Client: The target is an EVE domain-containing protein from Planctomycetota, possibly just one domain of it: MATFLLKTEPGTFSYDDLVRDGRCTWDGVTNPAALQAIRSMKKGDEAMIYHTGDEKAVVGLAKVTRAAYEDPARPGLNDRGEPKFAVVDLSPLRAVKSPLTLADIKADKRFTAFALVKQGRLSVMPVPDALAKAIREKTGL

The starting binder is a nanobody: QLQLVESGGGLVQAGGSMRLSCAASRNIDLYFMGWHRQAPGKQRELVAKIRRDGPNYADSVKGRFTISRDNTKNTVYLQMNSLKVEDTAVYYCAAAEEIASPFYWGQGTQVTVSS

The two are predicted to dock like this:
Amino acid sequence: MATFLLKTEPGTFSYDDLVRDGRCTWDGVTNPAALQAIRSMKKGDEAMIYHTGDEKAVVGLAKVTRAAYEDPARPGLNDRGEPKFAVVDLSPLRAVKSPLTLADIKADKRFTAFALVKQGRLSVMPVPDALAKAIREKTGL
Amino acid sequence: QLQLVESGGGLVQAGGSMRLSCAASRNIDLYFMGWHRQAPGKQRELVAKIRRDGPNYADSVKGRFTISRDNTKNTVYLQMNSLKVEDTAVYYCAAAEEIASPFYWGQGTQVTVSS
């Protein structure tokens, strides 16, 4: 089981929207590094949902219910035979007991090299196991 | 660059209806589209958004407003029914390339609901 962090603007799609709907297809990603992270996801992996904008915080946990496939609206494979515009399906697991803000993460030396801190434009990233454990500890996940 | 131009605003009496349009300068098939509004002295707030899996609405407008889009015309609509004085605001069309991307914004269109 691997853990990923997925950014969303809550005005576009929030963790509350995911809970209300019971599921989503995480689509619309075009950034090559974020797409590569999506392609690496497997059914049963976990996704930490991070709200951008004013919140800037981890707010909830989701489960990957379907591994990467071609976006039906944007079909096609890349040169390696992988989905060019890859999507995954998610279902909600649980909200955090306490949000973990970007400021909280930056204040903790364990996260110095974490992509969330170092790559501000990256919207989907793997979370190393040690960091995933630290985030769960701090958030009550 | 994506350009968004709103139209259809104006003055309407409470209980009335109005349809706003947002014309995009290019194909919007892959964009997250939405309508936001800003009342005097208030922060801009989401009114409605539309993704491929369907529309979502702010609680204050559910059952009264309908968002739709026509990708062949690169246009997003907001049908506003049963208008209230509280719906008075500048309405902005918004678009994002990805879930986490910054929004492209239109210039806004004024909607004024008189009692």
């Amino acid at each position: 089981m691997a853990t990923f962090l997925l950014k969303t603007e809550p005005g576009t799609f929030s963790y509350d929207d995911l809970v209300r709907d019971g599921r989503c297809t995480w689509d619309g990603v075009t950034n090559p590094a974020a797409l590569q992270a999506i392609r690496s996801m497997k059914k049963g992996d976990e996704a930490m949902i991070y709200h951008t904008g004013d919140e800037k915080a981890v707010v909830g946990l989701a489960k990957v219910t379907r591994a990467a496939y071609e976006d039906p609206a944007r079909p096609g494979l890349n040169d390696r035979g992988e989905p060019k515009f890859a999507v995954v399906d998610l279902s909600p697991l649980r909200a955090v007991k306490s949000p973990l803000t970007l400021a909280d993460i930056k204040a903790d030396k364990r996260f110095t090299a974490f992509a969330l801190v170092k790559q501000g434009r990256l919207s989907v990233m793997p979370v190393p196991d040690a960091l995933a454990k630290a985030i769960r500890e701090k958030t009550g996940l | 660059q994506l350009q968004l131009v709103e139209s259809g605003g104006g003055l309407v009496q409470a209980g009335g209806s109005m349809r706003l349009s947002c014309a995009a300068s290019r194909n919007i098939d892959l964009y997250f589209m939405g309508w936001h509004r800003q009342a005097p002295g208030k922060q801009r707030e989401l009114v409605a958004k539309i993704r491929r899996d369907g529309p979502n609405y702010a609680d204050s407008v559910k059952g009264r407003f309908t968002i739709s889009r026509d990708n062949t015309k690169n246009t997003v609509y907001l049908q506003m029914n049963s208008l209230k004085v509280e719906d008075t605001a500048v309405y902005y069309c918004a678009a994002a390339e990805e879930i986490a991307s910054p929004f492209y914004w239109g210039q806004g269109t004024q909607v004024t609901v008189s009692s």

Where does it sit?

Consultant: Everything said here about structure and binding is computed, not measured. Numbering runs sequentially along each chain, without an antibody scheme.

The nanobody covers a patch of strands and loops. In CDR1, Phe32 rests on target Thr12. In CDR2, Lys49 forms a salt bridge with target Asp17, Arg51 lies against target Phe13, and Asp53 sits near the like charge of target Asp21. In CDR3, Glu98 meets target Gly28, Ile99 meets target Thr8 and Trp26, and Phe103 meets target Glu9. Each step is compared with the reference, the best design so far.

Client: What does p.Arg51Tyr/p.Gly54Arg/p.Glu98Asp do?

Consultant: It is predicted to boost binding greatly and becomes the reference. Position 51 trades target Phe13 for Asp27, with which the new Arg54 forms a salt bridge where glycine had no lasting contact. The shorter Asp98 leaves target Gly28 to hydrogen-bond with the backbone and side chain of target Thr30. Binder Ile99 gains a backbone hydrogen bond to Gly28, and the Asp53 repulsion disappears, though binder Arg52 now nears target Arg74. No single mutation can take the credit.

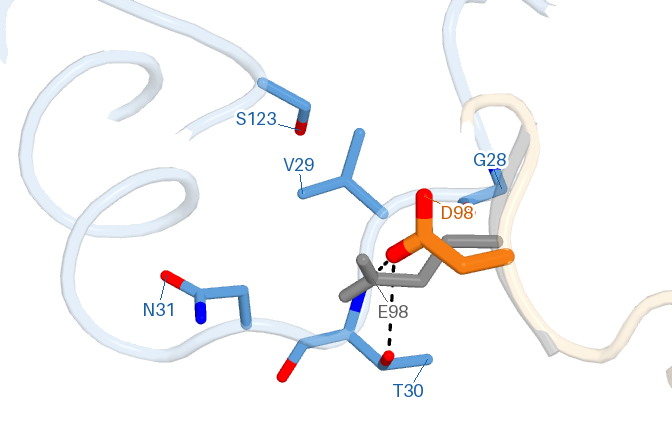
The p.Glu98Asp mutation, with the old side chain gray, the new one orange, and target residues including Gly28 and Thr30 blue. Only one of the repeated predictions is pictured each time, with dashes for its possible hydrogen bonds; some don't hold up in repeat predictions, and the text doesn't count them.

Client: And p.Ser101Ala?

Consultant: Predicted binding is essentially unchanged, so the reference stays. Either side chain only grazes target Glu9, suggesting the hydroxyl contributes little.

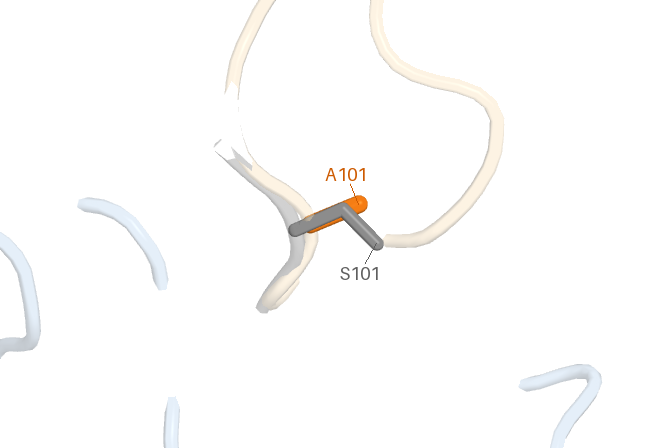
The p.Ser101Ala mutation, with no target residue near enough to draw.

Client: What about p.Phe32Tyr/p.Arg52Asn/p.Ala100Lys?

Consultant: This step is predicted to diminish binding sharply. Tyr32 hydrogen-bonds to target Thr12, but Asn52 gives up arginine's salt bridges with target Asp27 and Asp71. Where Ala100 touched target Lys7, the long lysine reaches target Trp26, Asp27 and Val29. The nanobody shifts, and its Lys49 loses target Thr12 and Asp17. The new contacts apparently do not repay that rearrangement.

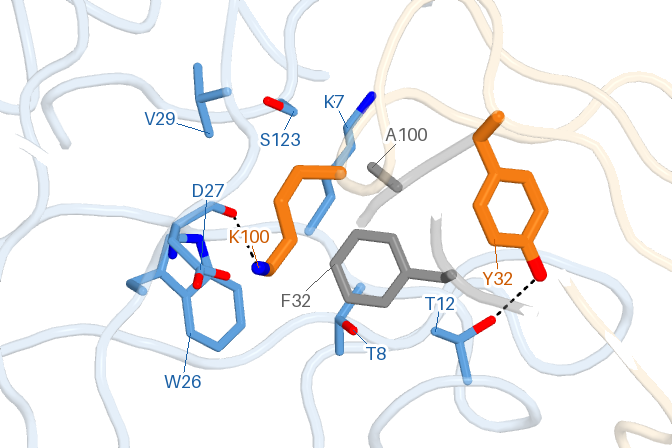
The p.Ala100Lys and p.Phe32Tyr mutations near target Lys7, Thr12, Trp26 and Asp27.

Client: How does p.Ala100Asp fare?

Consultant: On its own, it is predicted to diminish binding greatly. Aspartate keeps the contact with target Lys7 and adds target Thr8, yet forms no salt bridge. The cost may come from confining a charge without a partner.

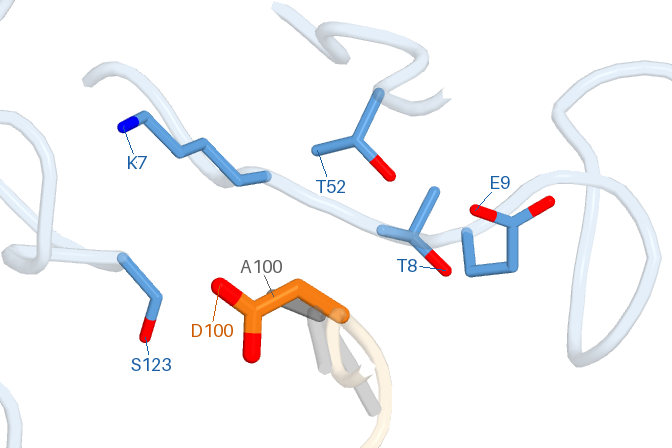
The p.Ala100Asp mutation beside target Lys7, Thr8 and Glu9.

Client: What follows from p.Leu30Phe/p.Asn56Val/p.Phe103His?

Consultant: Binding is predicted to diminish steeply. Binder position 30 still leans on target Arg74, and 56 still skims target Arg20. His103 retains target Glu9 and Gly11 but swaps packing against target Thr12 for a hydrogen bond. Binder Arg54 also loses its salt bridge. That loss or the more polar ring could be responsible.

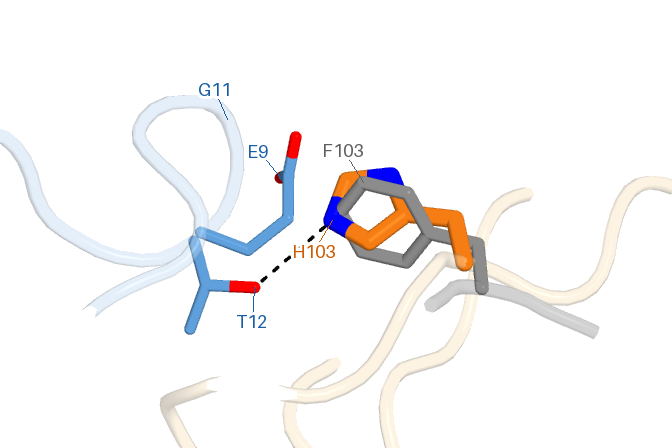
The p.Phe103His mutation with target Glu9, Gly11 and Thr12.

Client: And p.Phe103Val alone?

Consultant: It is predicted to diminish binding substantially. Phenylalanine spreads across target Glu9, Gly11 and Thr12, whereas valine hardly reaches this loop. Being hydrophobic seems insufficient without the ring's breadth.

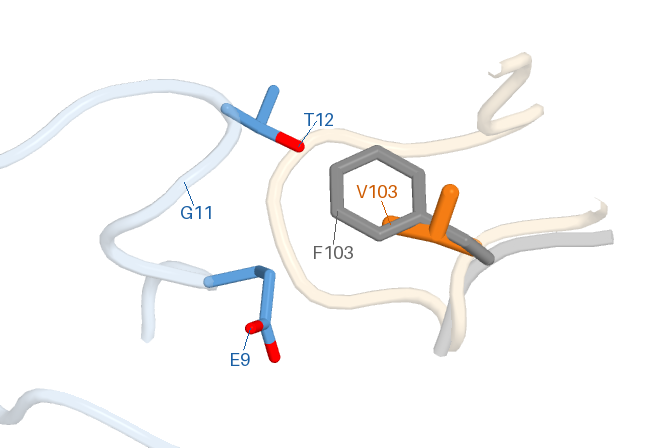
The p.Phe103Val mutation with target Glu9, Gly11 and Thr12.

Client: What happens with p.Phe32Tyr/p.Arg54Tyr/p.Ile99Tyr?

Consultant: Together they are predicted to diminish binding severely. No reliable placement emerges, so the new contacts are unknown. In the reference, Ile99 nestles among target Thr8, Phe13, Trp26 and Gly28, where tyrosine may be too large. Tyr54 also lacks the charge that paired with target Asp27.

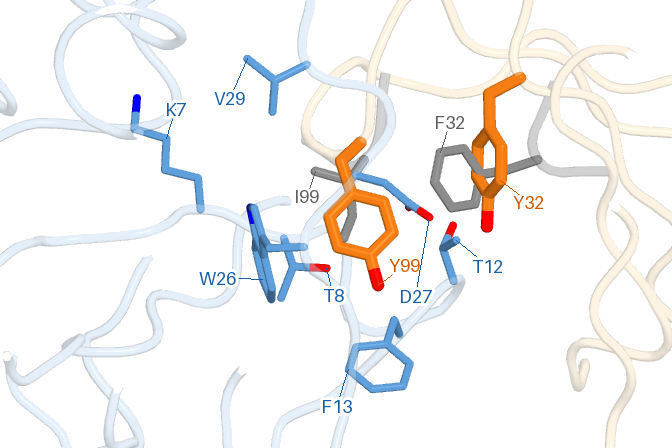
The p.Ile99Tyr and p.Phe32Tyr mutations with target Thr8, Thr12, Phe13 and Trp26.

Client: What about p.Leu30Phe by itself?

Consultant: Predicted binding holds about level, and the reference keeps leucine. The ring adds target Ala73 to the existing Arg74 contact without evident benefit. This suggests the earlier loss involving it owed more to the mutations at 56 or 103.

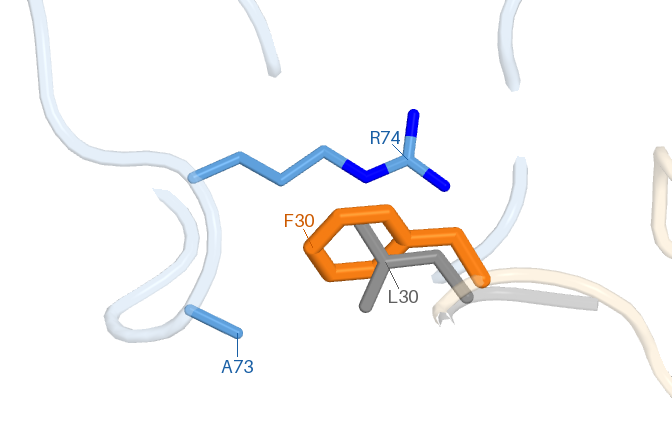
The p.Leu30Phe mutation beside target Ala73 and Arg74.

Client: How about p.Tyr51Phe/p.Arg52Asn/p.Glu97Asp?

Consultant: That step is predicted to diminish binding. Phe51 stays on target Asp27 and adds target Gly28, while binder position 97 remains marginal. Asn52 offers a hydrogen bond to Asp27 in place of arginine's salt bridges. Losing those bridges or the tyrosine hydroxyl might matter, but the effects cannot be separated.

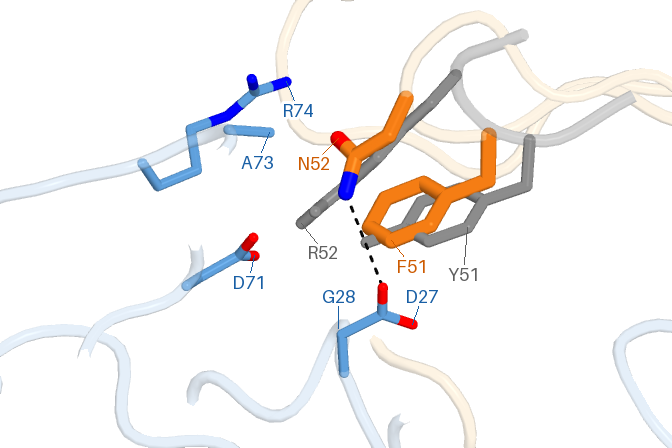
The p.Arg52Asn and p.Tyr51Phe mutations near target Asp27, Gly28, Asp71 and Ala73.

Client: What is the result of p.Tyr51Val/p.Asn56Arg/p.Ile99Val?

Consultant: Predicted binding is greatly diminished. Val51 leaves target Asp27 for Phe13. The smaller Val99 loses target Phe13 and Gly28, including the backbone bond to Gly28. Arg56 gains salt bridges with target Asp17 and Asp21, although it also approaches positive target Arg20. Extra ion pairs at the edge seem unable to offset a looser centre.

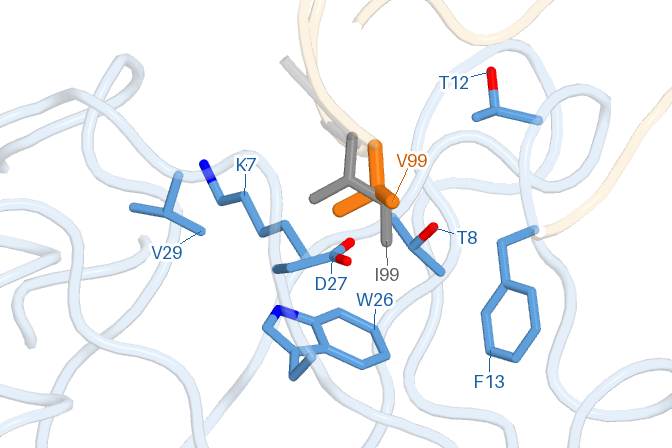
The p.Ile99Val mutation among target Thr8, Phe13 and Trp26.

Client: And p.Leu30Trp/p.Lys49Asn/p.Asn56Asp?

Consultant: These are predicted to diminish binding heavily, leaving the nanobody's position uncertain. Lys49 engaged the target's Thr12 backbone and Asp17, and asparagine has neither its reach nor its charge. That is a plausible cause, though the bulk at 30 or the acid at 56 could contribute.

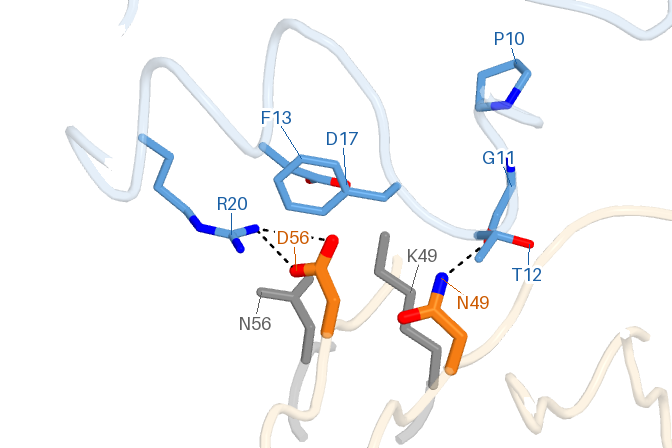
The p.Lys49Asn and p.Asn56Asp mutations with target Thr12, Asp17 and Arg20.

Client: What does p.Ala100His give?

Consultant: It is predicted to diminish binding drastically, with no dependable arrangement of the complex. Alanine fitted against target Lys7. Taken with the aspartate and lysine variants, this suggests there is room only for a small side chain.

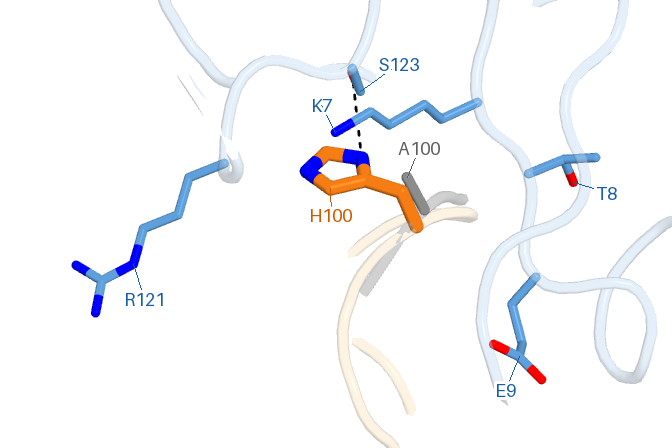
The p.Ala100His mutation with target Lys7, Glu9, Arg121 and Ser123.

Client: What about p.Arg52Gly?

Consultant: It is predicted to boost binding and becomes the reference. Glycine merely brushes target Ala73, surrendering the salt bridges with target Asp27 and Asp71 but removing a positive charge beside target Arg74. Binder Tyr51 now hydrogen-bonds to Asp71 and the backbone of target Gly28, while binder Ile99 loses target Phe13. Asparagine also removed the charge, in combinations that fared worse, so glycine's advantage may include the space or flexibility that lets Tyr51 settle.

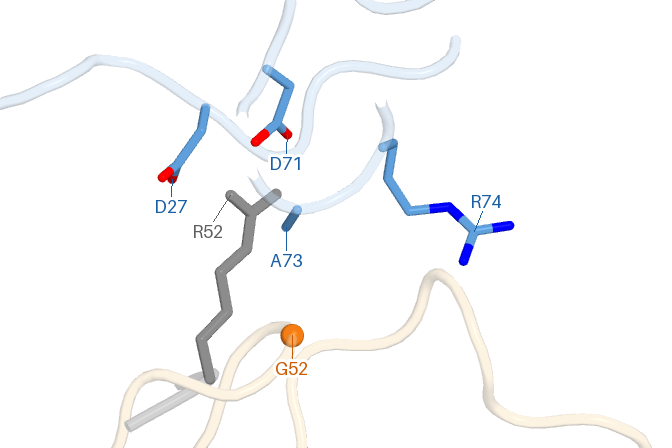
The p.Arg52Gly mutation near target Asp27, Asp71, Ala73 and Arg74.

Client: From there, what does p.Gly52Lys/p.Ile99Gln/p.Ser101Thr do?

Consultant: Binding is predicted to diminish sharply, and the complex is too uncertain to assign contacts. Lysine restores bulk and charge at 52, while glutamine puts a polar group where isoleucine lay against target Thr8 and Trp26. Either seems a likelier cause than the peripheral mutation at 101.

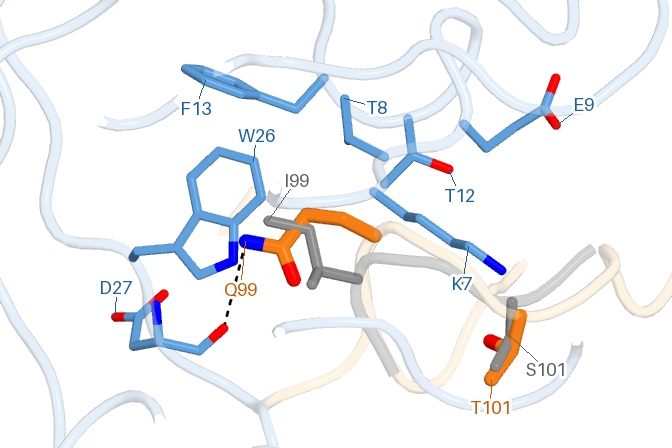
The p.Ile99Gln and p.Ser101Thr mutations with target Thr8, Glu9 and Trp26.

Client: And p.Tyr51Arg/p.Arg54Val/p.Phe103Leu?

Consultant: This combination is predicted to diminish binding. Arg51 forms salt bridges with target Asp27 and Asp71, but loses tyrosine's hold on target Gly28 and nears target Arg74. Val54 has no lasting contact, and Leu103 lets go of target Thr12. The losses apparently outweigh the new pairings.

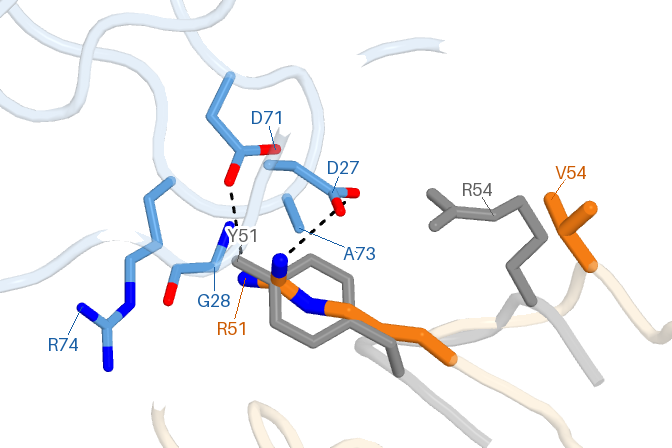
The p.Tyr51Arg and p.Arg54Val mutations near target Asp27, Gly28, Asp71 and Arg74.

Client: Which design is best overall?

Consultant: The one carrying p.Arg51Tyr/p.Arg52Gly/p.Gly54Arg/p.Glu98Asp, a set predicted to boost binding greatly over the start, with a confidently modelled interface: QLQLVESGGGLVQAGGSMRLSCAASRNIDLYFMGWHRQAPGKQRELVAKIYGDRPNYADSVKGRFTISRDNTKNTVYLQMNSLKVEDTAVYYCAAAEDIASPFYWGQGTQVTVSS

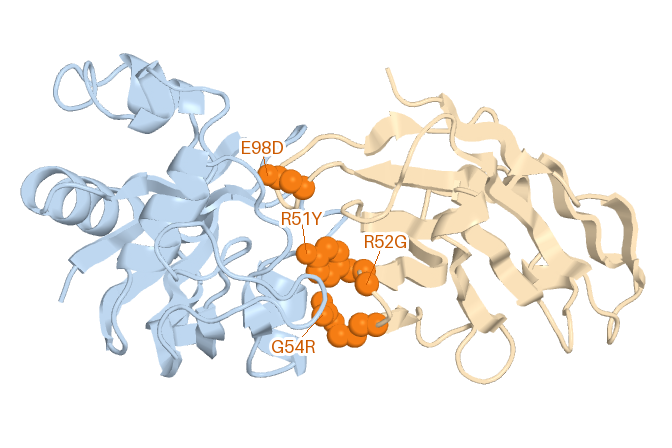
The final complex, with the target pale blue, the binder pale orange and side chains differing from the start as orange spheres.

Client: So what does this target want from a binder?

Consultant: The predictions favor a closely fitted CDR3. Asp98 hydrogen-bonds to target Thr30. Hydrophobic Ile99 lies against target Thr8 and Trp26, its backbone bonded to target Glu9 and Gly28. Single mutations give the clearest support to a small alanine at 100 and a broad phenylalanine at 103.

In CDR2, they favor Lys49 reaching the target's Thr12 backbone, Tyr51 linking target Gly28 and Asp71, glycine at 52, and positive Arg54 pairing with target Asp27. In CDR1, Phe32 covers target Thr12 and Gly28. Binder positions 30 and 101 tolerate the modest swaps tested alone.

They disfavor bulk or charge at 100, a small side chain at 103, arginine at 52 and, judging only from combined mutations, replacing Ile99 or Lys49. Extra salt bridges do not reliably boost predicted binding when the central fit suffers.